Editing a nanobody against a cyanobacterial SPOR domain-containing protein

The target is a SPOR domain-containing protein from Cyanobacteriota.

Target sequence: MFSPVYSLRSGDSFMVPTGLVFVRFAEGVPAESHQDAIEQAGYKINEIPPYAPHAAWVYAQSGEIADALSQLSKLEAIPDVENVEPQMLMQRSHR

Starting nanobody, numbered sequentially along the chain: QVQLVESGGGLVQPGRSLRLSCAASGYSISLYRSAWYRQAPGKQRELVASILVAGITKYADSVKGRFTISRDNGKNTVYLQMNSLKPEDTAVYYCNVGENDYWGQGTQVTVSS

Structure prediction before any mutation:
């Protein structure tokens, strides 16, 4: 699996995508109710946090991190979506 | 260190325009939702406009057709163009980036004769 590496403009930190994408729907809208739309956008639900039923962590059906990042507009187009945000981990230099 | 600095507020007459800017430093705004909120005295803060990572924009009904959110990733800056301003638009306007992660200090917009 290929994982692109990003850098911040300050310091030696790098942002590394995990392949997970956070999707938040309007309050009161269960993420489960949009499962079919998520799948048609090319993603699959990984987890719906128990105390945030209007949100989901999703991943690209292909399993490719690059696909998760390149298709975000398809998630944003789903009705009731208020935010779509790829999960990034900061990887610090040893220096 | 992450900072958001709003500018462009002021006192204007009804019907006029203002352009707000939110300059970000310490991180790239291209990976996050950006939004403008406003708060008038005695009222709760409300979402005015948002622009998502891939560029979808959303607006409160009260500002649709008059306000435009935009983003320049090269300048790491988010904008709010406010046309046809009304007294009801009077508020402190706040820039927000991320899932409520970062907030600016706010810029006052006053629309009055």
């Amino acid at each position: 699996m290929f994982s692109p590496v990003y850098s911040l403009r300050s310091g030696d930190s790098f942002m590394v995508p995990t392949g997970l994408v956070f999707v938040r729907f309007a309050e009161g809208v269960p993420a489960e109710s949009h499962q079919d739309a998520i799948e048609q956008a090319g993603y699959k639900i990984n987890e719906i946090p128990p105390y945030a039923p209007h949100a989901a962590w999703v991943y690209a059906q292909s399993g490719e991190i690059a696909d998760a990042l390149s298709q975000l507009s398809k998630l944003e187009a789903i009705p009731d979506v208020e935010n779509v945000e790829p999960q990034m981990l900061m990887q610090r230099s040893h220096r | 260190q992450v900072q958001l600095v709003e500018s462009g507020g002021g006192l204007v007459q009804p019907g006029r325009s203002l352009r707000l800017s939110c300059a970000a430093s310490g991180y790239s705004i291209s990976l996050y939702r950006s939004a403008w909120y406003r708060q008038a005295p005695g009222k709760q803060r409300e979402l005015v406009a948002s622009i998502l990572v891939a560029g979808i924009t959303k607006y409160a009904d009260s500002v649709k057709g008059r306000f435009t959110i935009s983003r320049d990733n090269g300048k790491n800056t988010v904008y709010l163009q406010m046309n046809s301003l009304k007294p009801e638009d009077t508020a402190v306007y706040y820039c927000n980036v991320g899932e409520n992660d970062y907030w600016g200090q706010g810029t006052q917009v006053t629309v009055s004769s």

All structures and binding effects described here come from calculation rather than experiment.

1. The first mutant changes glycine 55 to asparagine in the binder's CDR2 loop. In the starting design, which serves as the baseline, the backbone of Gly55 hydrogen-bonds to Glu76 on a target helix. Predicted binding is weaker. Asn55 only grazes Glu76, and the hydrogen bond is gone. Glycine can adopt backbone angles that other residues find costly, and the loop may need this freedom to reach the glutamate.

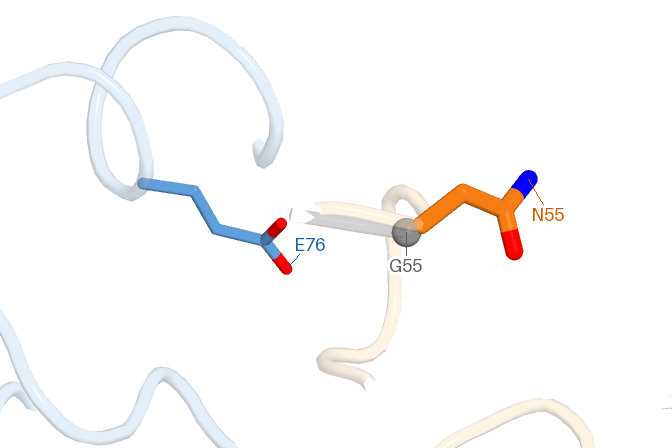
Glycine 55 to asparagine beside target Glu76, with the old side chain in gray, the new one in orange and the target's residues in blue. In every panel, a dashed line is a polar contact in that particular model; a bond that most other predictions lack is treated as absent in the text.

2. The next edit takes the same backbone partner of target Glu76, binder glycine 55, to aspartate. This mutant is strongly disfavored by the calculation. No reliable bound arrangement emerges, so its contacts cannot be read. Aspartate probably adds a second problem to the loss of glycine by bringing a negative charge close to a glutamate.

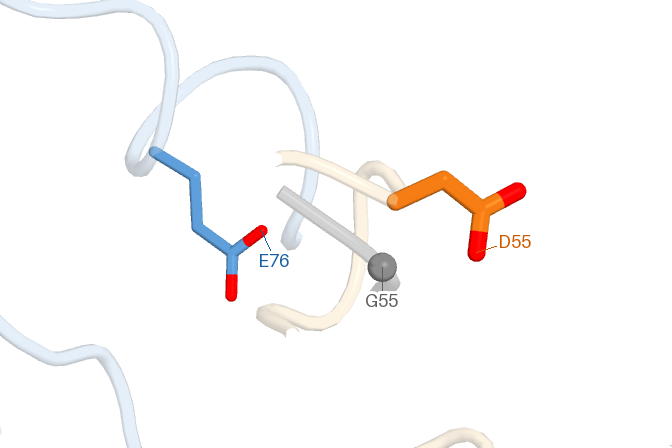
Glycine 55 to aspartate, shown with target Glu76.

3. This mutant combines two CDR2 edits, glycine 55 to arginine and lysine 58 to histidine. In the baseline, Gly55 bonds to target Glu76, while Lys58 donates a hydrogen bond to the backbone of Val81 in a target loop. The pair is far inferior by the score, and the model cannot place the binder with confidence. Arginine might seem a natural partner for Glu76, but it removes the glycine, and histidine has less reach than lysine. Either edit, or both, could be responsible.

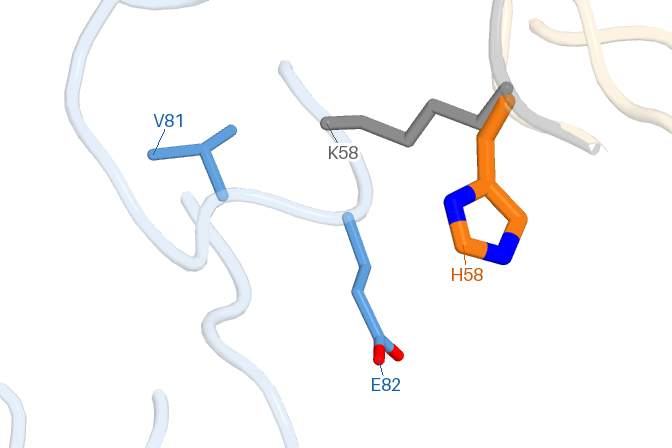
Lysine 58 to histidine near target Val81 and Glu82, with the mutant overlaid on the baseline pose.

4. Changing glycine 55 to serine puts a small, neutral side chain on the binder residue whose backbone meets target Glu76. The edit is expected to hurt. Like asparagine, Ser55 loses the hydrogen bond and keeps only a faint contact with Glu76. Since even serine carries a penalty, the likely requirement is glycine itself, for its flexibility or its lack of bulk.

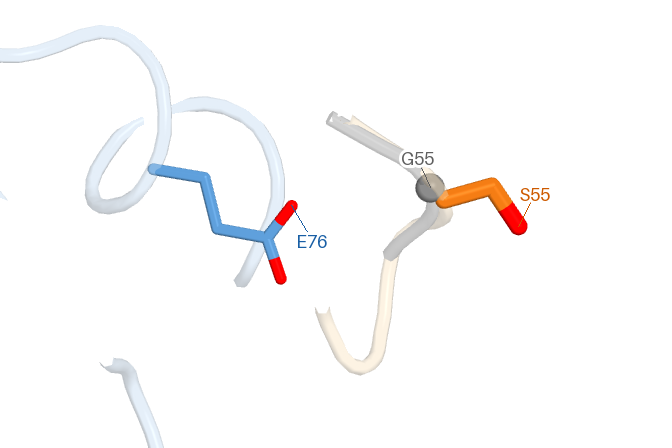
Glycine 55 to serine, shown with target Glu76.

5. Here the edit is leucine 52 to phenylalanine, also in CDR2. Leu52 rests against target Glu76 and the strand residues Glu82 and Asn83. The predicted effect is about neutral, and the baseline stays. The ring keeps these contacts and extends to target Val81 and Val84. Binder Arg33 and Lys58 gain hydrogen bonds to the backbones of target Glu82 and Glu76, respectively, and binder Ile56 reaches target Ser73. However, binder Ala54 no longer lies snugly against Glu76, and Gly55 loses its bond to it. The gains and losses appear to cancel.

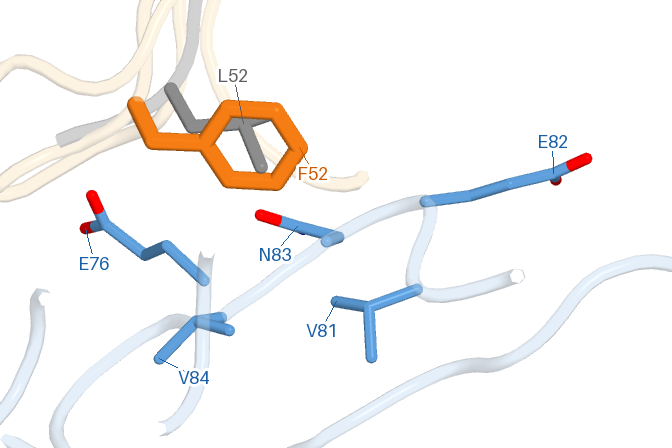
Leucine 52 to phenylalanine among target Glu76, Val81, Glu82, Asn83 and Val84.

6. A single edit, lysine 58 to leucine, replaces the binder side chain that hydrogen-bonds to the backbone of target Val81. Predicted binding is much weaker, and the complex has no dependable pose. A backbone carbonyl needs a hydrogen-bond donor, which leucine's side chain lacks. The lysine's positive charge may also suit a region containing target Asp80 and Glu82. This result suggests that losing Lys58 could have contributed in mutant 3.

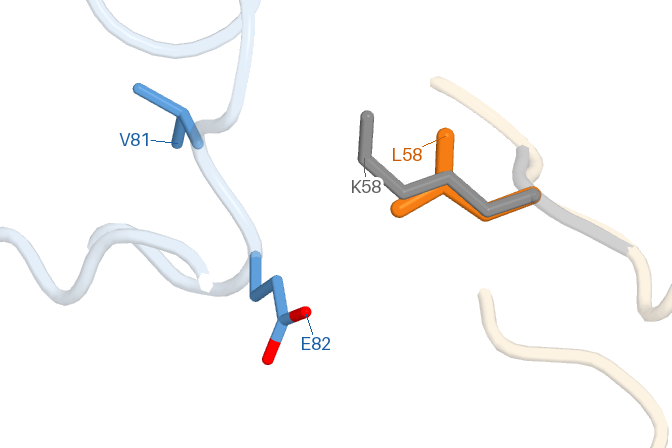
Lysine 58 to leucine near target Val81 and Glu82, with the mutant overlaid on the baseline pose.

7. The edit alanine 54 to leucine enlarges a CDR2 residue that sits against Leu72, Ser73 and Glu76 of the target helix and bonds to Glu76 through its backbone. The predicted effect is strongly negative. The binder finds no well-defined position. A plausible explanation is that the methyl group already fills the available space, so a branched side chain would push the loop off the helix.

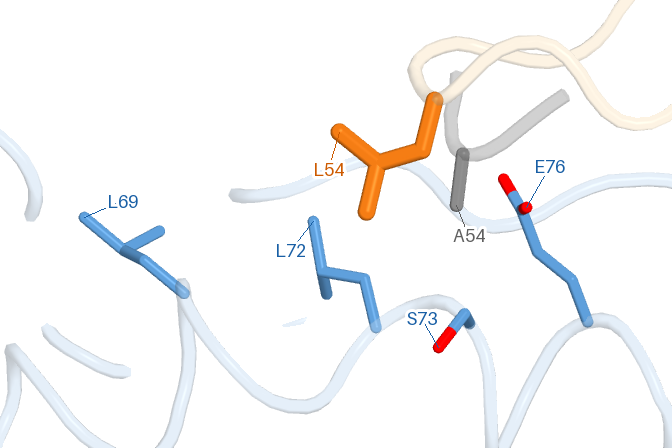
Alanine 54 to leucine beside target Leu69, Leu72, Ser73 and Glu76.

8. Changing alanine 54 to glycine removes the binder's methyl group from its place against target Leu72, Ser73 and Glu76. This mutant is far inferior by the score, again without a trustworthy pose. Glycine gives up nonpolar contact and, next to Gly55, may leave the loop too mobile. Taken with the leucine result, this points to a close fit that suits alanine's size.

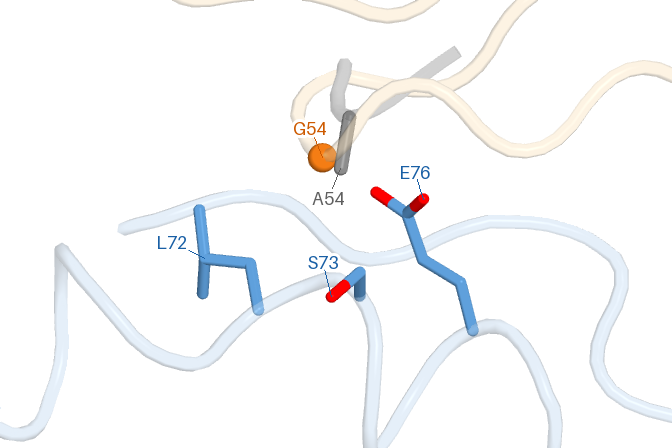
Alanine 54 to glycine beside target Leu72, Ser73 and Glu76.

9. This mutant changes isoleucine 56 to asparagine in CDR2. Ile56 leans against target Glu76 and hydrogen-bonds to it through the binder's backbone. The edit is favored by the calculation, and Asn56 enters the baseline. Both interactions survive, and the new amide adds a hydrogen bond to the backbone of Glu76. A polar side chain probably suits this charged neighborhood better than a hydrocarbon does. The added bond does not persist in later models, so it may be only part of the reason.

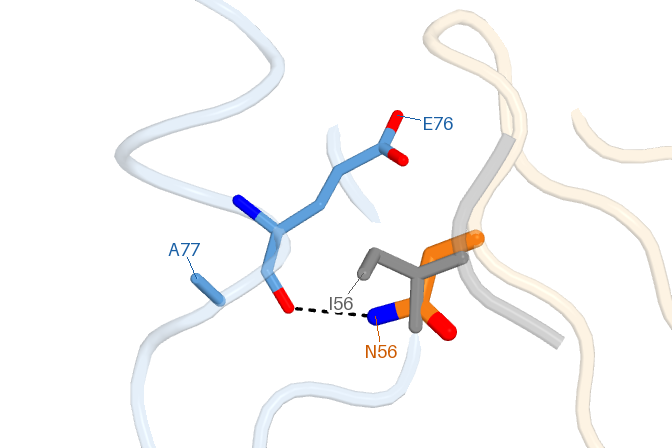
Isoleucine 56 to asparagine beside target Glu76 and Ala77.

10. In the binder's CDR3, the edit glycine 98 to leucine adds bulk to a residue that only brushes Glu85 on the target strand. It is expected to hurt considerably. Leu98 makes no lasting contact with the target. The loss of so faint a contact does not explain a large penalty. Leucine may instead distort CDR3, where the neighboring Glu99 forms a salt bridge with target Arg24.

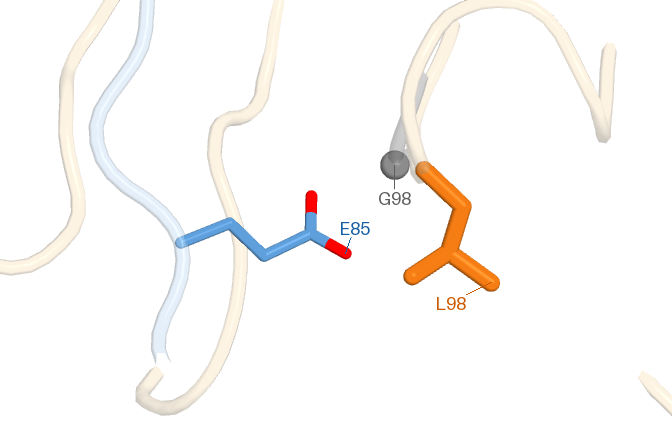
Glycine 98 to leucine, shown with target Glu85.

11. The edit glycine 26 to aspartate falls in CDR1, at a binder position with no stable contact with the target. Predicted binding is essentially unchanged, and the edit is not kept. Asp26 comes just within reach of target Ser10. At the margin of the interface, the new charge apparently has little to gain or disturb.

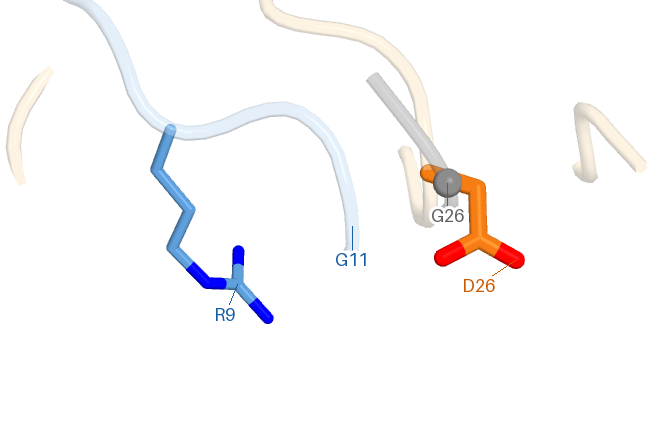
Glycine 26 to aspartate, shown with target Arg9 and Gly11.

12. This mutant changes alanine 54 to aspartate, at the point where the binder meets target Leu72, Ser73 and Glu76. It is strongly disfavored by the calculation, which gives no convincing placement of the binder. Aspartate is larger than alanine and would press a carboxylate against a nonpolar leucine and a negative glutamate. Both its size and its charge are likely liabilities.

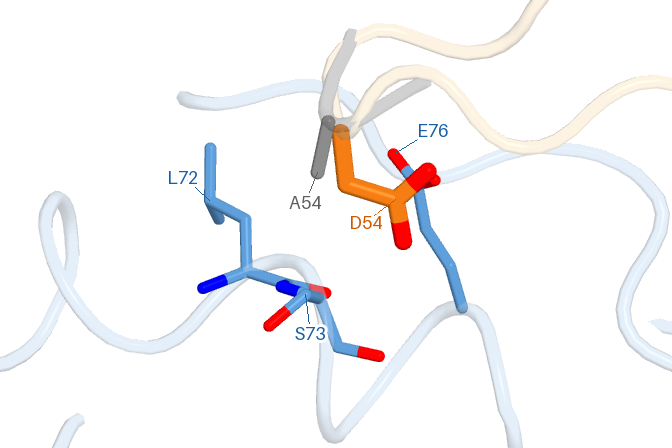
Alanine 54 to aspartate near target Leu72, Ser73 and Glu76, with the mutant overlaid on the baseline pose.

13. Two edits come together, leucine 31 to phenylalanine in CDR1 and glutamate 99 to aspartate in CDR3. Leu31 touches target Met88. Glu99 lies against target Phe22, Arg24 and Asn83, with a salt bridge to Arg24 and a hydrogen bond to Asn83, but it is also close to the like charge of target Glu85. The mutant is superior by the score, and both edits join the baseline. Phe31 spreads across a largely nonpolar patch formed by target Tyr6, Met15, Pro86 and Met88. The shorter Asp99 gives up close packing with Phe22 and Arg24, yet keeps the salt bridge and hydrogen bond and is no longer near Glu85. Broader nonpolar contact and reduced repulsion are both plausible benefits, and their contributions cannot be separated.

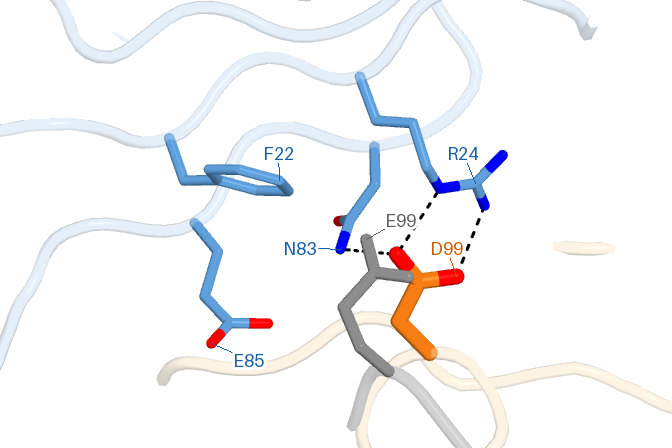
Glutamate 99 to aspartate among target Phe22, Arg24, Asn83 and Glu85.

14. This mutant pairs leucine 52 to tyrosine with asparagine 56 to serine. Binder Leu52 contacts target Glu76, Glu82 and Asn83, while Asn56 rests against Glu76 and bonds to it through the backbone. The predicted effect is strongly negative. Tyr52 retains the leucine's contacts and adds a hydrogen bond to the backbone of Glu82, and Ser56 adds one to Glu76, but binder Gly55 loses its own bond to Glu76. That loss also occurred in the neutral mutant 5, so the contacts do not account for the size of the penalty, and neither edit can be singled out. Extra hydrogen bonds evidently do not guarantee stronger predicted binding.

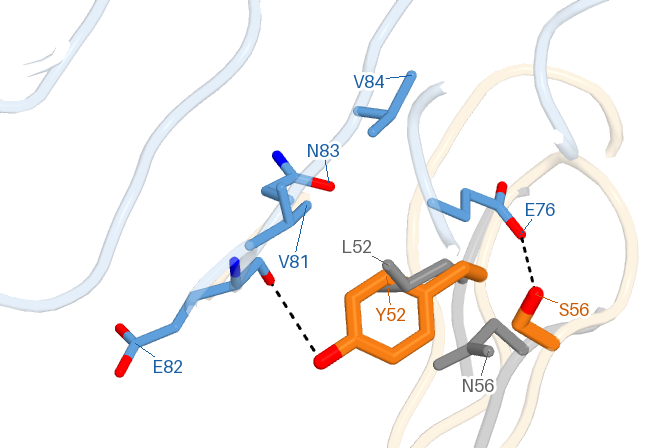
Leucine 52 to tyrosine and asparagine 56 to serine, with target Glu76, Val81, Glu82, Asn83 and Val84.

15. The edit alanine 54 to glycine returns, now on a baseline carrying Phe31, Asn56 and Asp99. Ala54 still nestles against target Leu72, Ser73 and Glu76. Predicted binding is weaker, though the drop is smaller than in mutant 8. Gly54 keeps the backbone hydrogen bond to Glu76 but loses the packing against the helix. The intervening edits may help hold the binder in place, while the methyl group still appears to contribute.

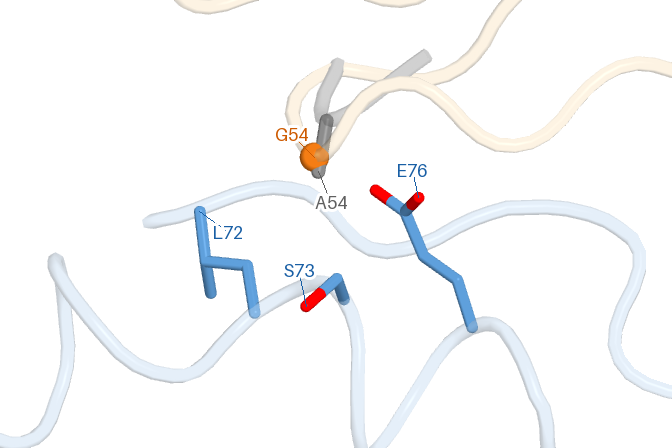
Alanine 54 to glycine on the updated baseline, beside target Leu72, Ser73 and Glu76.

16. In CDR1, the edit is arginine 33 to asparagine. Binder Arg33 lies along target Asn83 and near another positive residue, target Arg24. The mutant is far inferior by the score, and its pose is uncertain. Any relief from charge repulsion seems to be outweighed. The long arginine side chain may be needed to cover Asn83, and its charge may suit the nearby target Glu82 and Glu85.

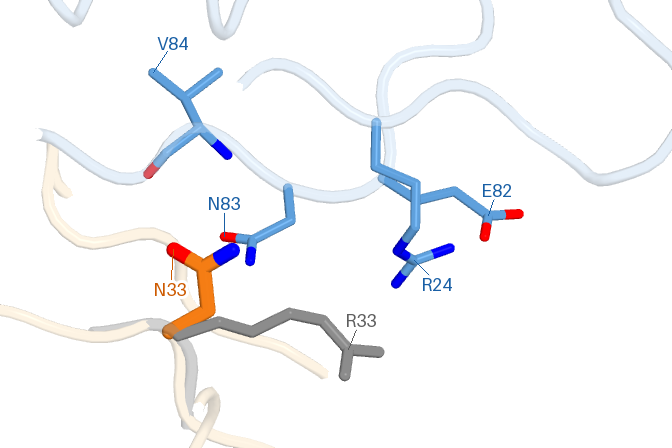
Arginine 33 to asparagine near target Arg24, Glu82, Asn83 and Val84, with the mutant overlaid on the baseline pose.

17. Changing leucine 52 to lysine puts a positive charge where the binder meets target Glu76, Glu82 and Asn83. The edit is expected to hurt substantially. Lys52 still touches Glu76 and bonds to the backbone of target Val81, but it leaves Glu82 and Asn83, and the whole binder shifts. Binder Phe31 gains contact with target Leu69 and Leu72, and binder Tyr32 with target Pro86, while binder Arg33 and Val53 lose Asn83 and Pro86, respectively. Despite the surrounding glutamates, position 52 seems to need a nonpolar filler between helix and strand.

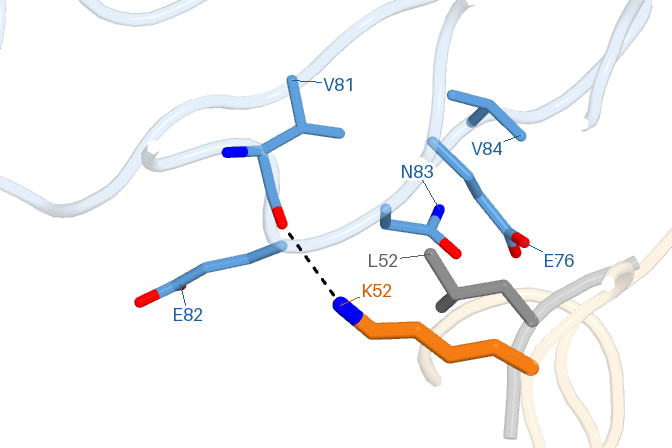
Leucine 52 to lysine among target Glu76, Val81, Glu82, Asn83 and Val84.

18. The edit aspartate 99 to alanine removes the binder carboxylate that forms a salt bridge with target Arg24 and a hydrogen bond with target Asn83. Predicted binding is much weaker. Ala99 makes neither interaction and only skims target Glu85. Since both glutamate and aspartate make these links, the acidic group is probably what anchors CDR3.

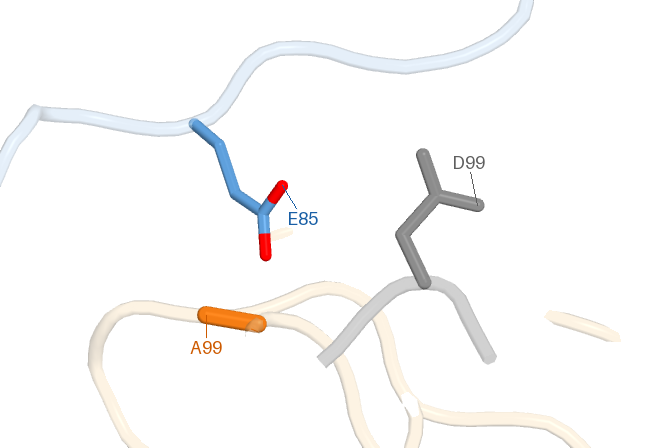
Aspartate 99 to alanine near target Glu85, with the baseline binder overlaid on the mutant's pose.

19. This mutant changes tyrosine 32 to arginine in CDR1, where the ring lies against target Glu85. The predicted effect is positive, and Arg32 is carried into the baseline. The arginine preserves the close contact and adds a salt bridge with Glu85. Binder Arg33 also gains a backbone hydrogen bond to Glu85, binder Val53 comes against the same residue, and binder Asp99 settles against target Arg24. Pairing the glutamate with an opposite charge likely helps seat all three loops.

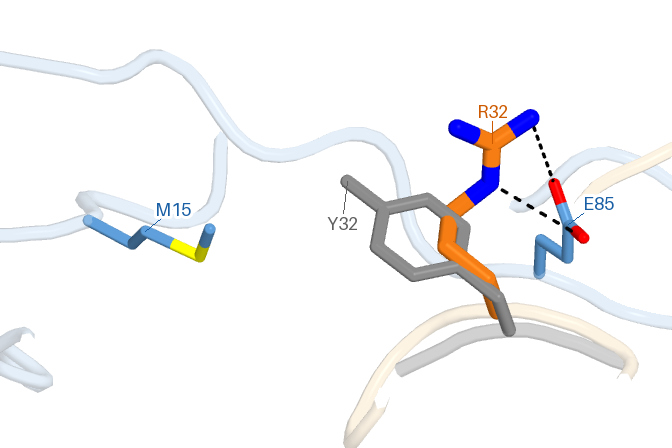
Tyrosine 32 to arginine beside target Met15 and Glu85.

The best design overall is mutant 19, which carries Phe31, Arg32, Asn56 and Asp99. It is far superior to the starting design by the score, and its interface is modelled with confidence.

Final sequence: QVQLVESGGGLVQPGRSLRLSCAASGYSISFRRSAWYRQAPGKQRELVASILVAGNTKYADSVKGRFTISRDNGKNTVYLQMNSLKPEDTAVYYCNVGDNDYWGQGTQVTVSS

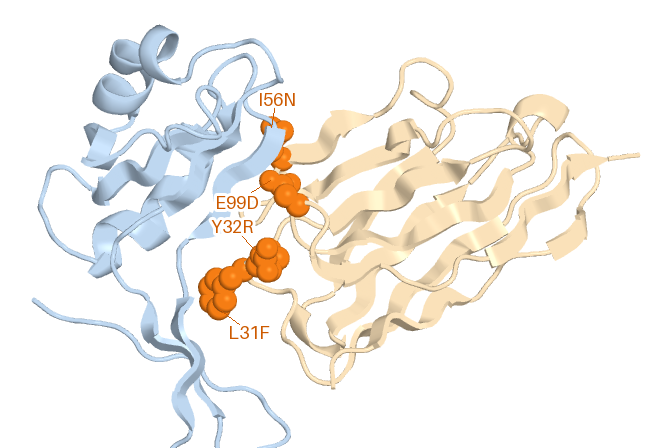
The whole final complex, with the target in pale blue, the binder in pale orange and the side chains that differ from the start as orange spheres.

Against this target, the predictions favor a CDR2 loop that holds helix residue Glu76 through the backbone of binder positions 53 to 56. That arrangement is best served by alanine at 54, against target Leu72 and Ser73, glycine at 55 and asparagine at 56. Binder position 52 suits a nonpolar leucine or phenylalanine between the helix and the strand, and position 58 suits a lysine that reaches the backbone of target Val81.

On the target's strands, the predictions favor matched charges: arginine at binder position 32 for Glu85, and an acid at 99 for Arg24 and Asn83. Binder Arg33 is worth keeping along Asn83 despite its nearness to Arg24. Phenylalanine at 31 covers the patch of target Tyr6, Met15, Pro86 and Met88, although its predicted benefit is seen only together with Asp99.

The calculations argue against replacing binder Gly55, enlarging or shrinking Ala54, adding an acid at either position, placing lysine at 52 or leucine at 98, and stripping the charged side chains from 33, 58 or 99. A new charge is expected to help where it reaches an opposite charge and leaves the existing packing and backbone hydrogen bonds intact.